Client: What surface of the target does this antibody Fv cover?

Consultant: A patch of loops, helices and a little strand on chloroplastic NAD(P)H-quinone oxidoreductase subunit I, from the Terrabacteria group.

Client: Here is the target: MAKVTINEDACKGCGLCTTACPKGIVKIAEERLNVKGFRPAEVVDMDKCIGCAFCATICPDAVIKVEK

And the starting design: VH: EVQLLESGGGLVQPGGSLRLSCAASGFTFSNYHMSWVRQAPGKGLEWVSSIPRLDILTYYADSVKGRFTISRDNSKNTLYLQMNSLRAEDTAVYYCARTRRGFDPDEDDTPVWGQGTTVTVSS VL: QAVLTQPASLSASPGASASLTCTLRSGINVGVSIVYWYQQKPGSPPQYLLRYFSDSDKQQGSGVPSRFSGSKDASANAGILLISGLQSEDEADYYCMILNPHYLVFGGGTKLTVL

Backbone model:
Amino acid sequence: MAKVTINEDACKGCGLCTTACPKGIVKIAEERLNVKGFRPAEVVDMDKCIGCAFCATICPDAVIKVEK
Amino acid sequence: EVQLLESGGGLVQPGGSLRLSCAASGFTFSNYHMSWVRQAPGKGLEWVSSIPRLDILTYYADSVKGRFTISRDNSKNTLYLQMNSLRAEDTAVYYCARTRRGFDPDEDDTPVWGQGTTVTVSS
Amino acid sequence: QAVLTQPASLSASPGASASLTCTLRSGINVGVSIVYWYQQKPGSPPQYLLRYFSDSDKQQGSGVPSRFSGSKDASANAGILLISGLQSEDEADYYCMILNPHYLVFGGGTKLTVL
């Protein structure tokens, strides 16, 4: 089972990871803010993750880890 | 019915320019990644360019980078390819393609291709 | 150093099966790749056949006969298109494709001849 871990407190909410996911399961939080005031990235249906790591590859802040 | 219809191909001299258009219908265009793919006579499929929903994020094959510009107008459901400094090796049928899931996990991810438009670069 | 390698041609008899391979370059794992397959007949645009990630995550294109199926050979790092019960109309070029974060990667295509 693939797993995505996001360091939400370091995420600046740029949204690039949402454009990279082939399963459409990476979103920016609608209202939740992290400690720095940004809306962080989140995974909304982890069971659909295929472990491709596209989201981690595109992240400019290197806050995403993908485990297969 | 989901449709993609390319236009704007033609005969052009080396160094010339053309602008291709692809009219989309039957789906929520603004939610999808869009691509241009070309096929030179007797050759295979070659990816040219892609543009996701965020139209400031554009990607190009090395063979066209700096010469071609992909863009989209979501209000007109239209994808564009501006081709400058054309070369003989750009001669191909150019296909508009929806080949990637949109930004909604419940949306259709079936790939769709247009019929293609022919670009010929010749003296 | 092509990213996706397909044999240039393959021949098989009517009624037999054809197994078309799409081998991924070292460094790209087929196990985490969605493999797309297209059929192209002369003078026509490519037609989507199917995509395969796993037996529980796959899709047959609309109107594509069930004798077309996808699979993977993990030891060869390859996607597989199987066409059973070959018919003369299956004579075509076949392309595999995978996604990259923001762009598409195609194989060189296999010309299938049905003899």

Consultant: Numbering is sequential along each chain. All structures and binding effects here are model predictions, not experimental findings.

Client: Tell me whether heavy-chain proline 52 to lysine with arginine 100 to phenylalanine affects binding.

Consultant: It seems to: predicted binding improves, making this the running best. Lys52 keeps proline's contact with target Thr19 and adds a hydrogen bond to its backbone. Phe100 trades a hydrogen bond to target Ala20's backbone for packing against Pro22, a natural partner for an aromatic ring. Either mutation could be responsible.

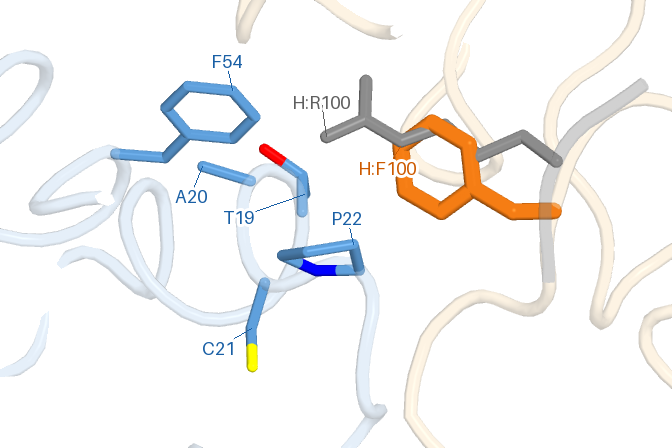
Heavy-chain arginine 100 to phenylalanine near target Ala20 and Pro22, with the old side chain gray, the new orange and target residues blue. Throughout, dashed lines are the polar contacts of just the one model drawn; the text counts only contacts that most of the models share.

Client: I only have budget for improvements. Does heavy-chain arginine 53 to proline with light-chain leucine 99 to arginine qualify?

Consultant: It doesn't; predicted binding goes down. Pro53 touches target Leu16 but cannot donate arginine's hydrogen bond to Thr18. The binder shifts, and heavy-chain Lys52 loses target Thr19. Light-chain position 99 makes little contact either way.

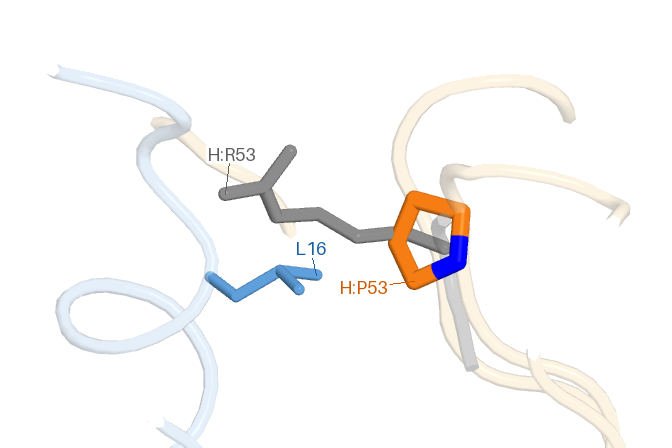
Heavy-chain arginine 53 to proline near target Leu16, with the old binder laid onto the new pose.

Client: Does heavy-chain tyrosine 59 to glycine with light-chain aspartate 57 to isoleucine compromise binding?

Consultant: Yes, severely in the prediction, which cannot place the binder reliably. Asp57 forms a salt bridge with target Lys23 that isoleucine cannot make. Tyr59 only grazes target Ile58, though its removal may also matter.

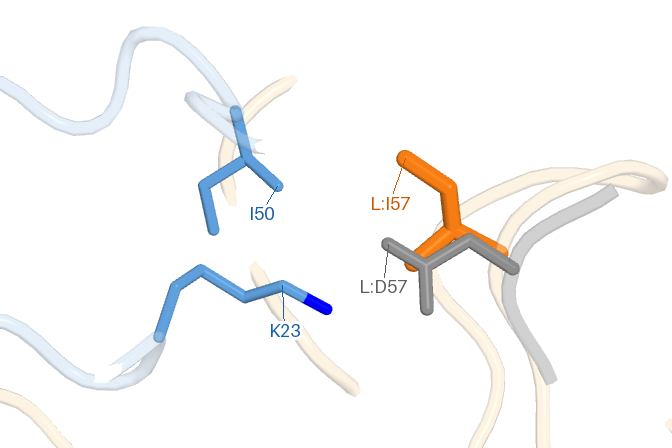
Light-chain aspartate 57 to isoleucine near target Lys23 and Ile50, overlaid on the earlier pose.

Client: Would heavy-chain leucine 57 to valine with proline 105 to serine be a step backward?

Consultant: No, predicted binding stands still. The shorter Val57 keeps target Leu16 but loses Thr19, while Ser105 gains a backbone-to-backbone hydrogen bond with target Gly24. These may cancel out.

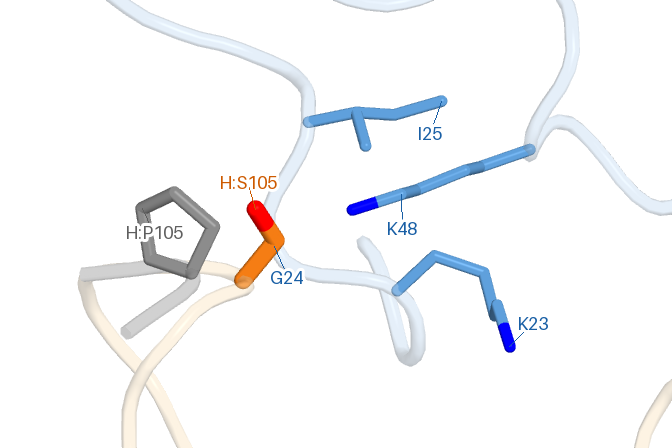
Heavy-chain proline 105 to serine near target Gly24 and Ile25.

Client: Is the variant with heavy-chain tyrosine 59 to tryptophan and light-chain phenylalanine 53 to tyrosine stronger than the running best?

Consultant: No, it is predicted to be far weaker, with no dependable placement. Phe53 rests against target Ile50, where an added hydroxyl may be unwelcome. Alternatively, tryptophan may be too bulky.

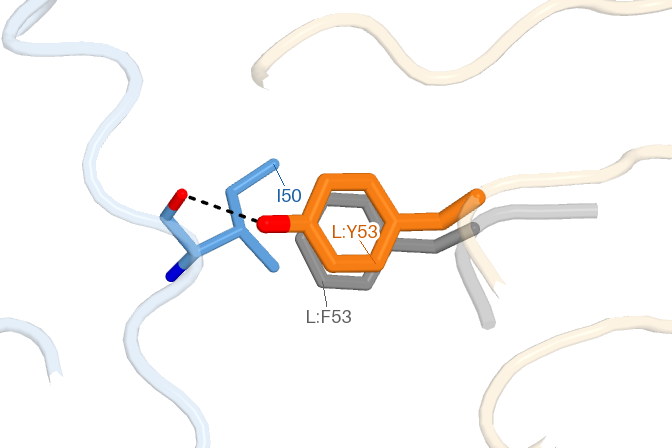
Light-chain phenylalanine 53 to tyrosine beside target Ile50.

Client: Tell me whether heavy-chain arginine 53 to lysine with leucine 57 to isoleucine affects binding.

Consultant: It doesn't appear to in the model. Lys53 drops the hydrogen bond to target Thr18, and Ile57 keeps target Leu16 but loses Thr19. Both lost contacts therefore look dispensable.

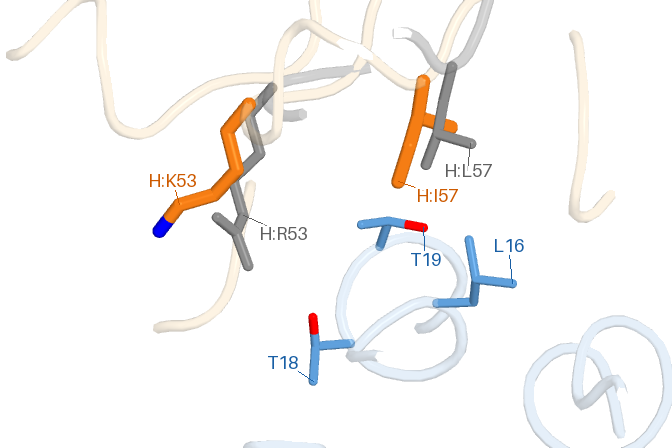
Heavy-chain arginine 53 to lysine and leucine 57 to isoleucine near target Leu16, Thr18 and Thr19.

Client: Does heavy-chain phenylalanine 103 to tyrosine with proline 105 to threonine qualify for my budget?

Consultant: It doesn't; computed binding is flat. Both original residues only skim the target. Tyr103 reaches target Thr18 and hydrogen-bonds with Lys27 and Ile28, while Thr105 lies against target Gly24 and Ile25. Heavy-chain Arg101 loses its bond to target Lys23's backbone, perhaps offsetting those gains.

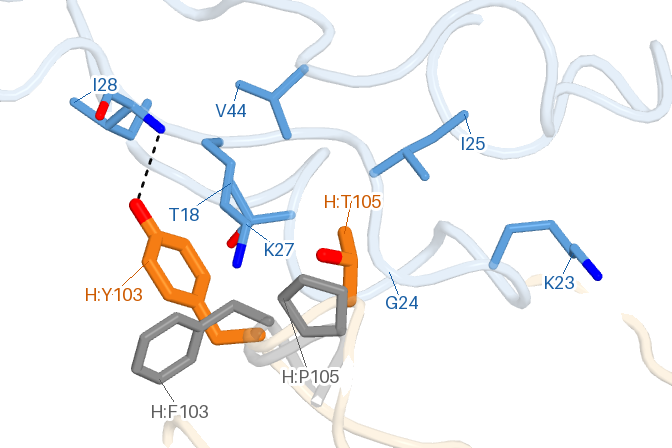
Heavy-chain phenylalanine 103 to tyrosine and proline 105 to threonine near target Thr18, Gly24, Ile25, Lys27 and Ile28.

Client: Does heavy-chain glycine 102 to histidine with light-chain asparagine 29 to aspartate compromise binding?

Consultant: No, it is predicted to match the running best. His102 gains contact with target Thr18 as heavy-chain Arg53 loses its hydrogen bond there. Asp29 hardly reaches target Lys68, forming no salt bridge.

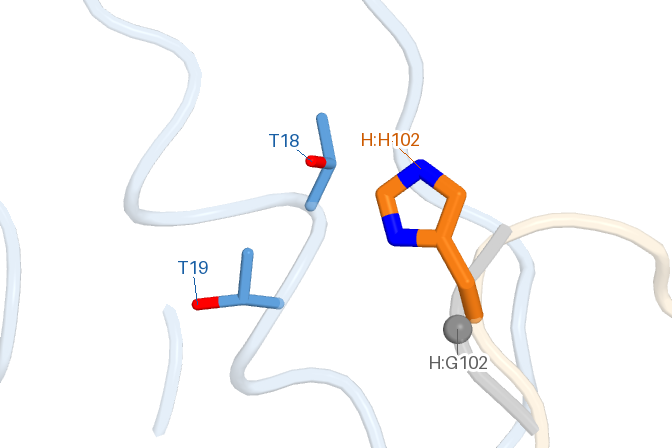
Heavy-chain glycine 102 to histidine near target Thr18 and Thr19.

Client: Would light-chain valine 32 to methionine with leucine 99 to tryptophan be a step backward?

Consultant: Yes, modelled binding worsens. Trp99 fits more closely against target Pro22 and Phe54, but Met32 loses target Cys52, and light-chain His102 loses target Ile58. The larger side chains may disturb the existing fit.

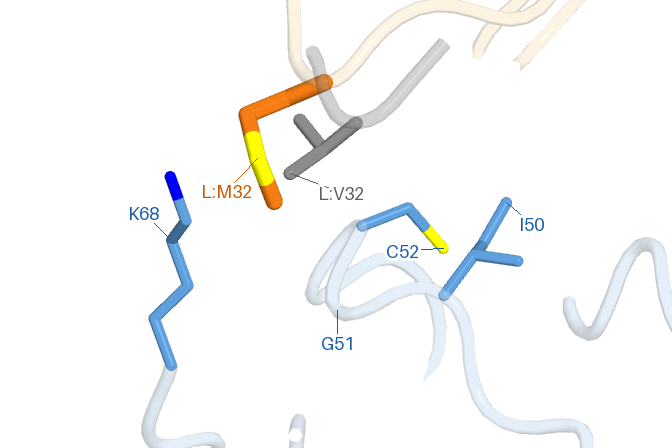
Light-chain valine 32 to methionine near target Gly51, Cys52 and Lys68.

Client: Is the variant with light-chain aspartate 57 to histidine and proline 101 to valine a stronger binder?

Consultant: No, far weaker by prediction, and its position is uncertain. Histidine lacks the negative charge that suits target Lys23, and valine replaces a rigid proline lying against target Phe54. Either could be costly.

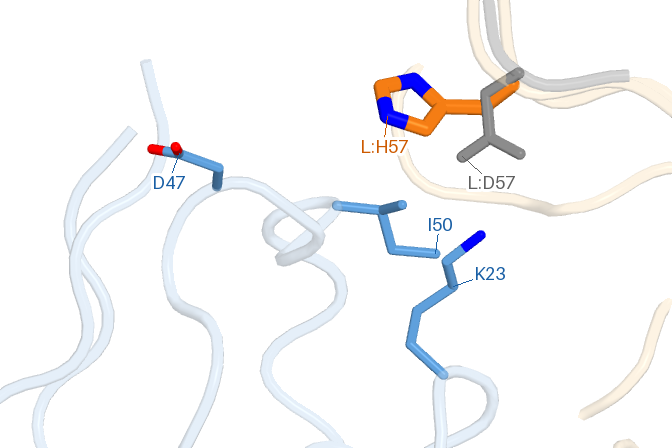
Light-chain aspartate 57 to histidine near target Lys23, Asp47 and Ile50, overlaid on the earlier pose.

Client: Tell me whether heavy-chain phenylalanine 103 to aspartate with light-chain asparagine 100 to glutamine affects binding.

Consultant: It seems to: predicted binding improves, and both mutations join the running best. Asp103 replaces a scarcely engaged ring and hydrogen-bonds through its backbone to target Lys27, whose positive charge may also favor an acid nearby. Gln100, like asparagine, only brushes target Phe54, but its contribution cannot be separated.

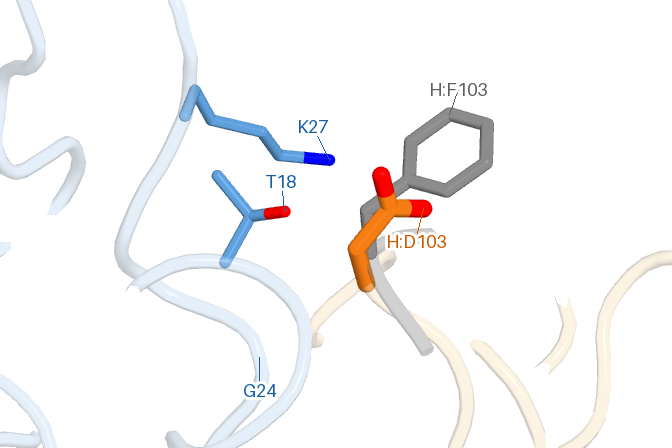
Heavy-chain phenylalanine 103 to aspartate near target Thr18, Gly24 and Lys27.

Client: Does heavy-chain leucine 54 to phenylalanine with light-chain isoleucine 34 to phenylalanine earn a place in my budget?

Consultant: It doesn't; expected binding goes down. Phe54 contacts target Thr19 more fully, and Phe34 adds target Lys23 while keeping Ile50. These contacts don't explain the decline.

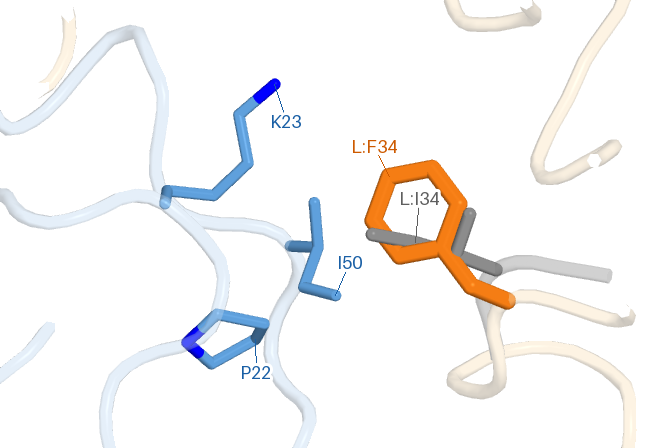
Light-chain isoleucine 34 to phenylalanine near target Pro22, Lys23 and Ile50.

Client: Does heavy-chain leucine 54 to valine with light-chain phenylalanine 53 to arginine compromise binding?

Consultant: Yes, predicted binding falls sharply, and no convincing arrangement emerges. Arginine would put a positive charge against hydrophobic target Ile50 and near Lys23, a plausible mismatch. Leu54 only grazes target Thr19, though valine may share the blame.

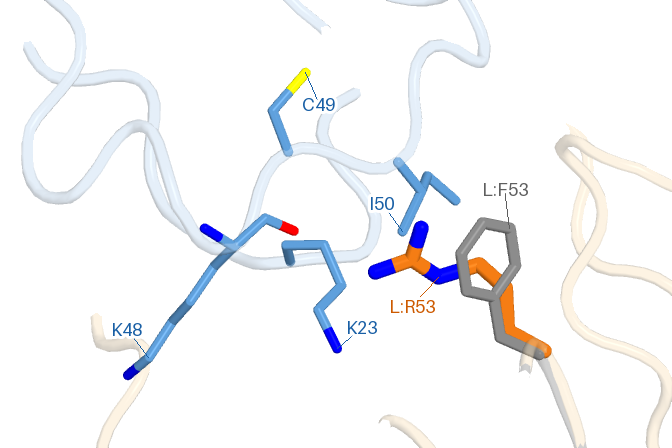
Light-chain phenylalanine 53 to arginine near target Lys23, Lys48 and Ile50, overlaid on the earlier pose.

Client: Would heavy-chain proline 105 to glutamine with light-chain histidine 102 to valine be a step backward?

Consultant: No, a predicted step forward, and the new running best. Gln105 keeps proline's packing against target Gly24 and Ile25, adding hydrogen bonds to Gly24's backbone and to Lys48. Unlike proline, glutamine offers a backbone NH and a long polar side chain. Val102 mostly withdraws from target Ile58, and the credit belongs to the pair.

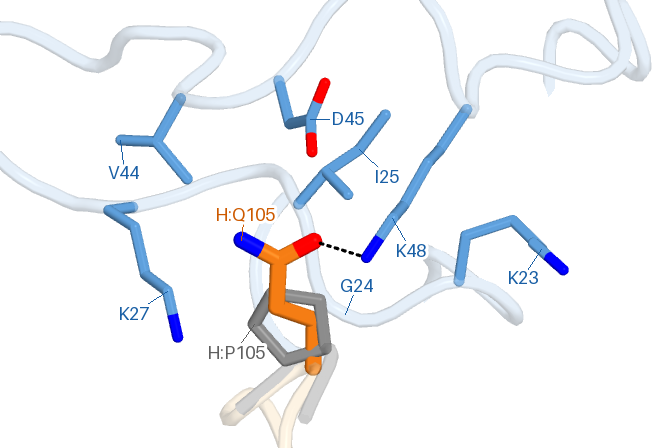
Heavy-chain proline 105 to glutamine near target Gly24, Ile25 and Lys48.

Client: Is the variant with heavy-chain leucine 57 to tryptophan and arginine 101 to serine stronger than the running best?

Consultant: No, weaker in the model. Trp57 touches target Gly15 as well as Leu16, but short Ser101 loses arginine's packing and hydrogen bond at target Lys23. Heavy-chain Gln105 also loses its bond to target Gly24, so Arg101 may help seat that loop.

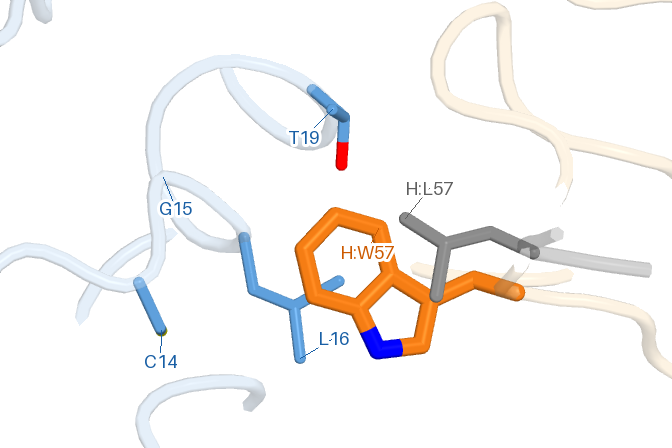
Heavy-chain leucine 57 to tryptophan near target Gly15 and Leu16.

Client: Tell me whether heavy-chain glycine 102 to isoleucine with light-chain aspartate 57 to phenylalanine affects binding.

Consultant: It seems to: predicted binding weakens greatly, leaving no trustworthy pose. Phenylalanine cannot form the salt bridge with target Lys23. Branched isoleucine might also strain the heavy-chain loop, although histidine appears tolerated there.

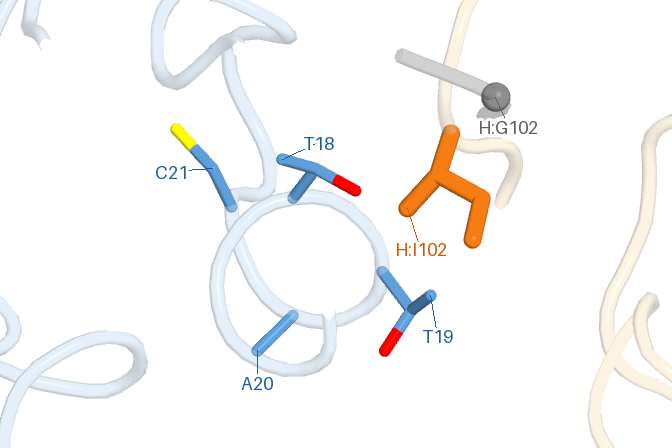
Heavy-chain glycine 102 to isoleucine near target Thr18, Thr19 and Ala20.

Client: Does light-chain phenylalanine 53 to valine with proline 101 to tyrosine qualify for funding?

Consultant: It doesn't; computed binding goes down. Val53 still meets target Ile50, and Tyr101 adds target Ile58 to Phe54 and Thr57. The contacts offer no clear cause, though valine is smaller and losing proline may loosen the loop.

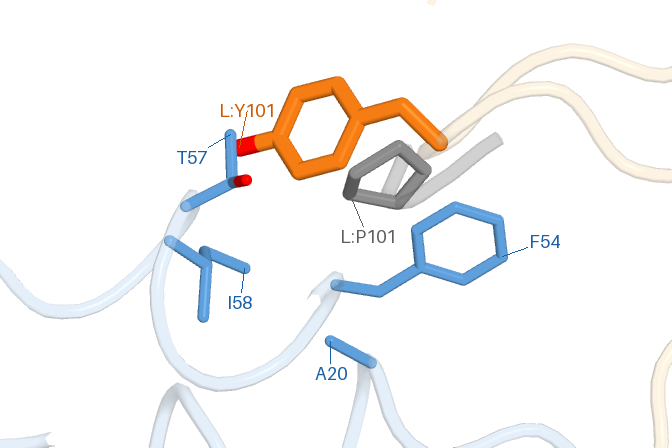
Light-chain proline 101 to tyrosine near target Phe54, Thr57 and Ile58.

Client: Which design ranks best overall?

Consultant: The one carrying heavy-chain Lys52, Phe100, Asp103 and Gln105 with light-chain Gln100 and Val102. Its predicted binding is far better than the starting design's, with moderate confidence in the interface.

Its sequence is: VH: EVQLLESGGGLVQPGGSLRLSCAASGFTFSNYHMSWVRQAPGKGLEWVSSIKRLDILTYYADSVKGRFTISRDNSKNTLYLQMNSLRAEDTAVYYCARTFRGDDQDEDDTPVWGQGTTVTVSS VL: QAVLTQPASLSASPGASASLTCTLRSGINVGVSIVYWYQQKPGSPPQYLLRYFSDSDKQQGSGVPSRFSGSKDASANAGILLISGLQSEDEADYYCMILQPVYLVFGGGTKLTVL

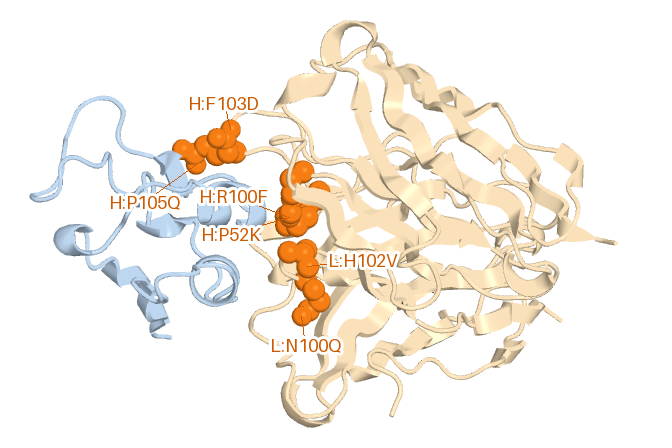
The final complex, with the target pale blue, the binder pale orange and side chains that differ from the start as orange spheres.

Client: What does this target want from a binder?

Consultant: The predictions favor hydrogen bonds from the heavy chain, many involving backbone: His33 and Lys52 to target Thr19, Arg101 to target Lys23, Asp103 to target Lys27, and Gln105 to target Gly24 and Lys48.

On the light chain, they favor an acid at position 57 facing target Lys23, plus nonpolar packing: Val32 on target Gly51 and Cys52, Ile34 and Phe53 on target Ile50, and Pro101 on target Phe54.

They argue against replacing light-chain Asp57 or heavy-chain Tyr59, making light-chain Phe53 more polar, or adding bulk merely to gain contacts. Because the mutations come in pairs, each preference remains an inference.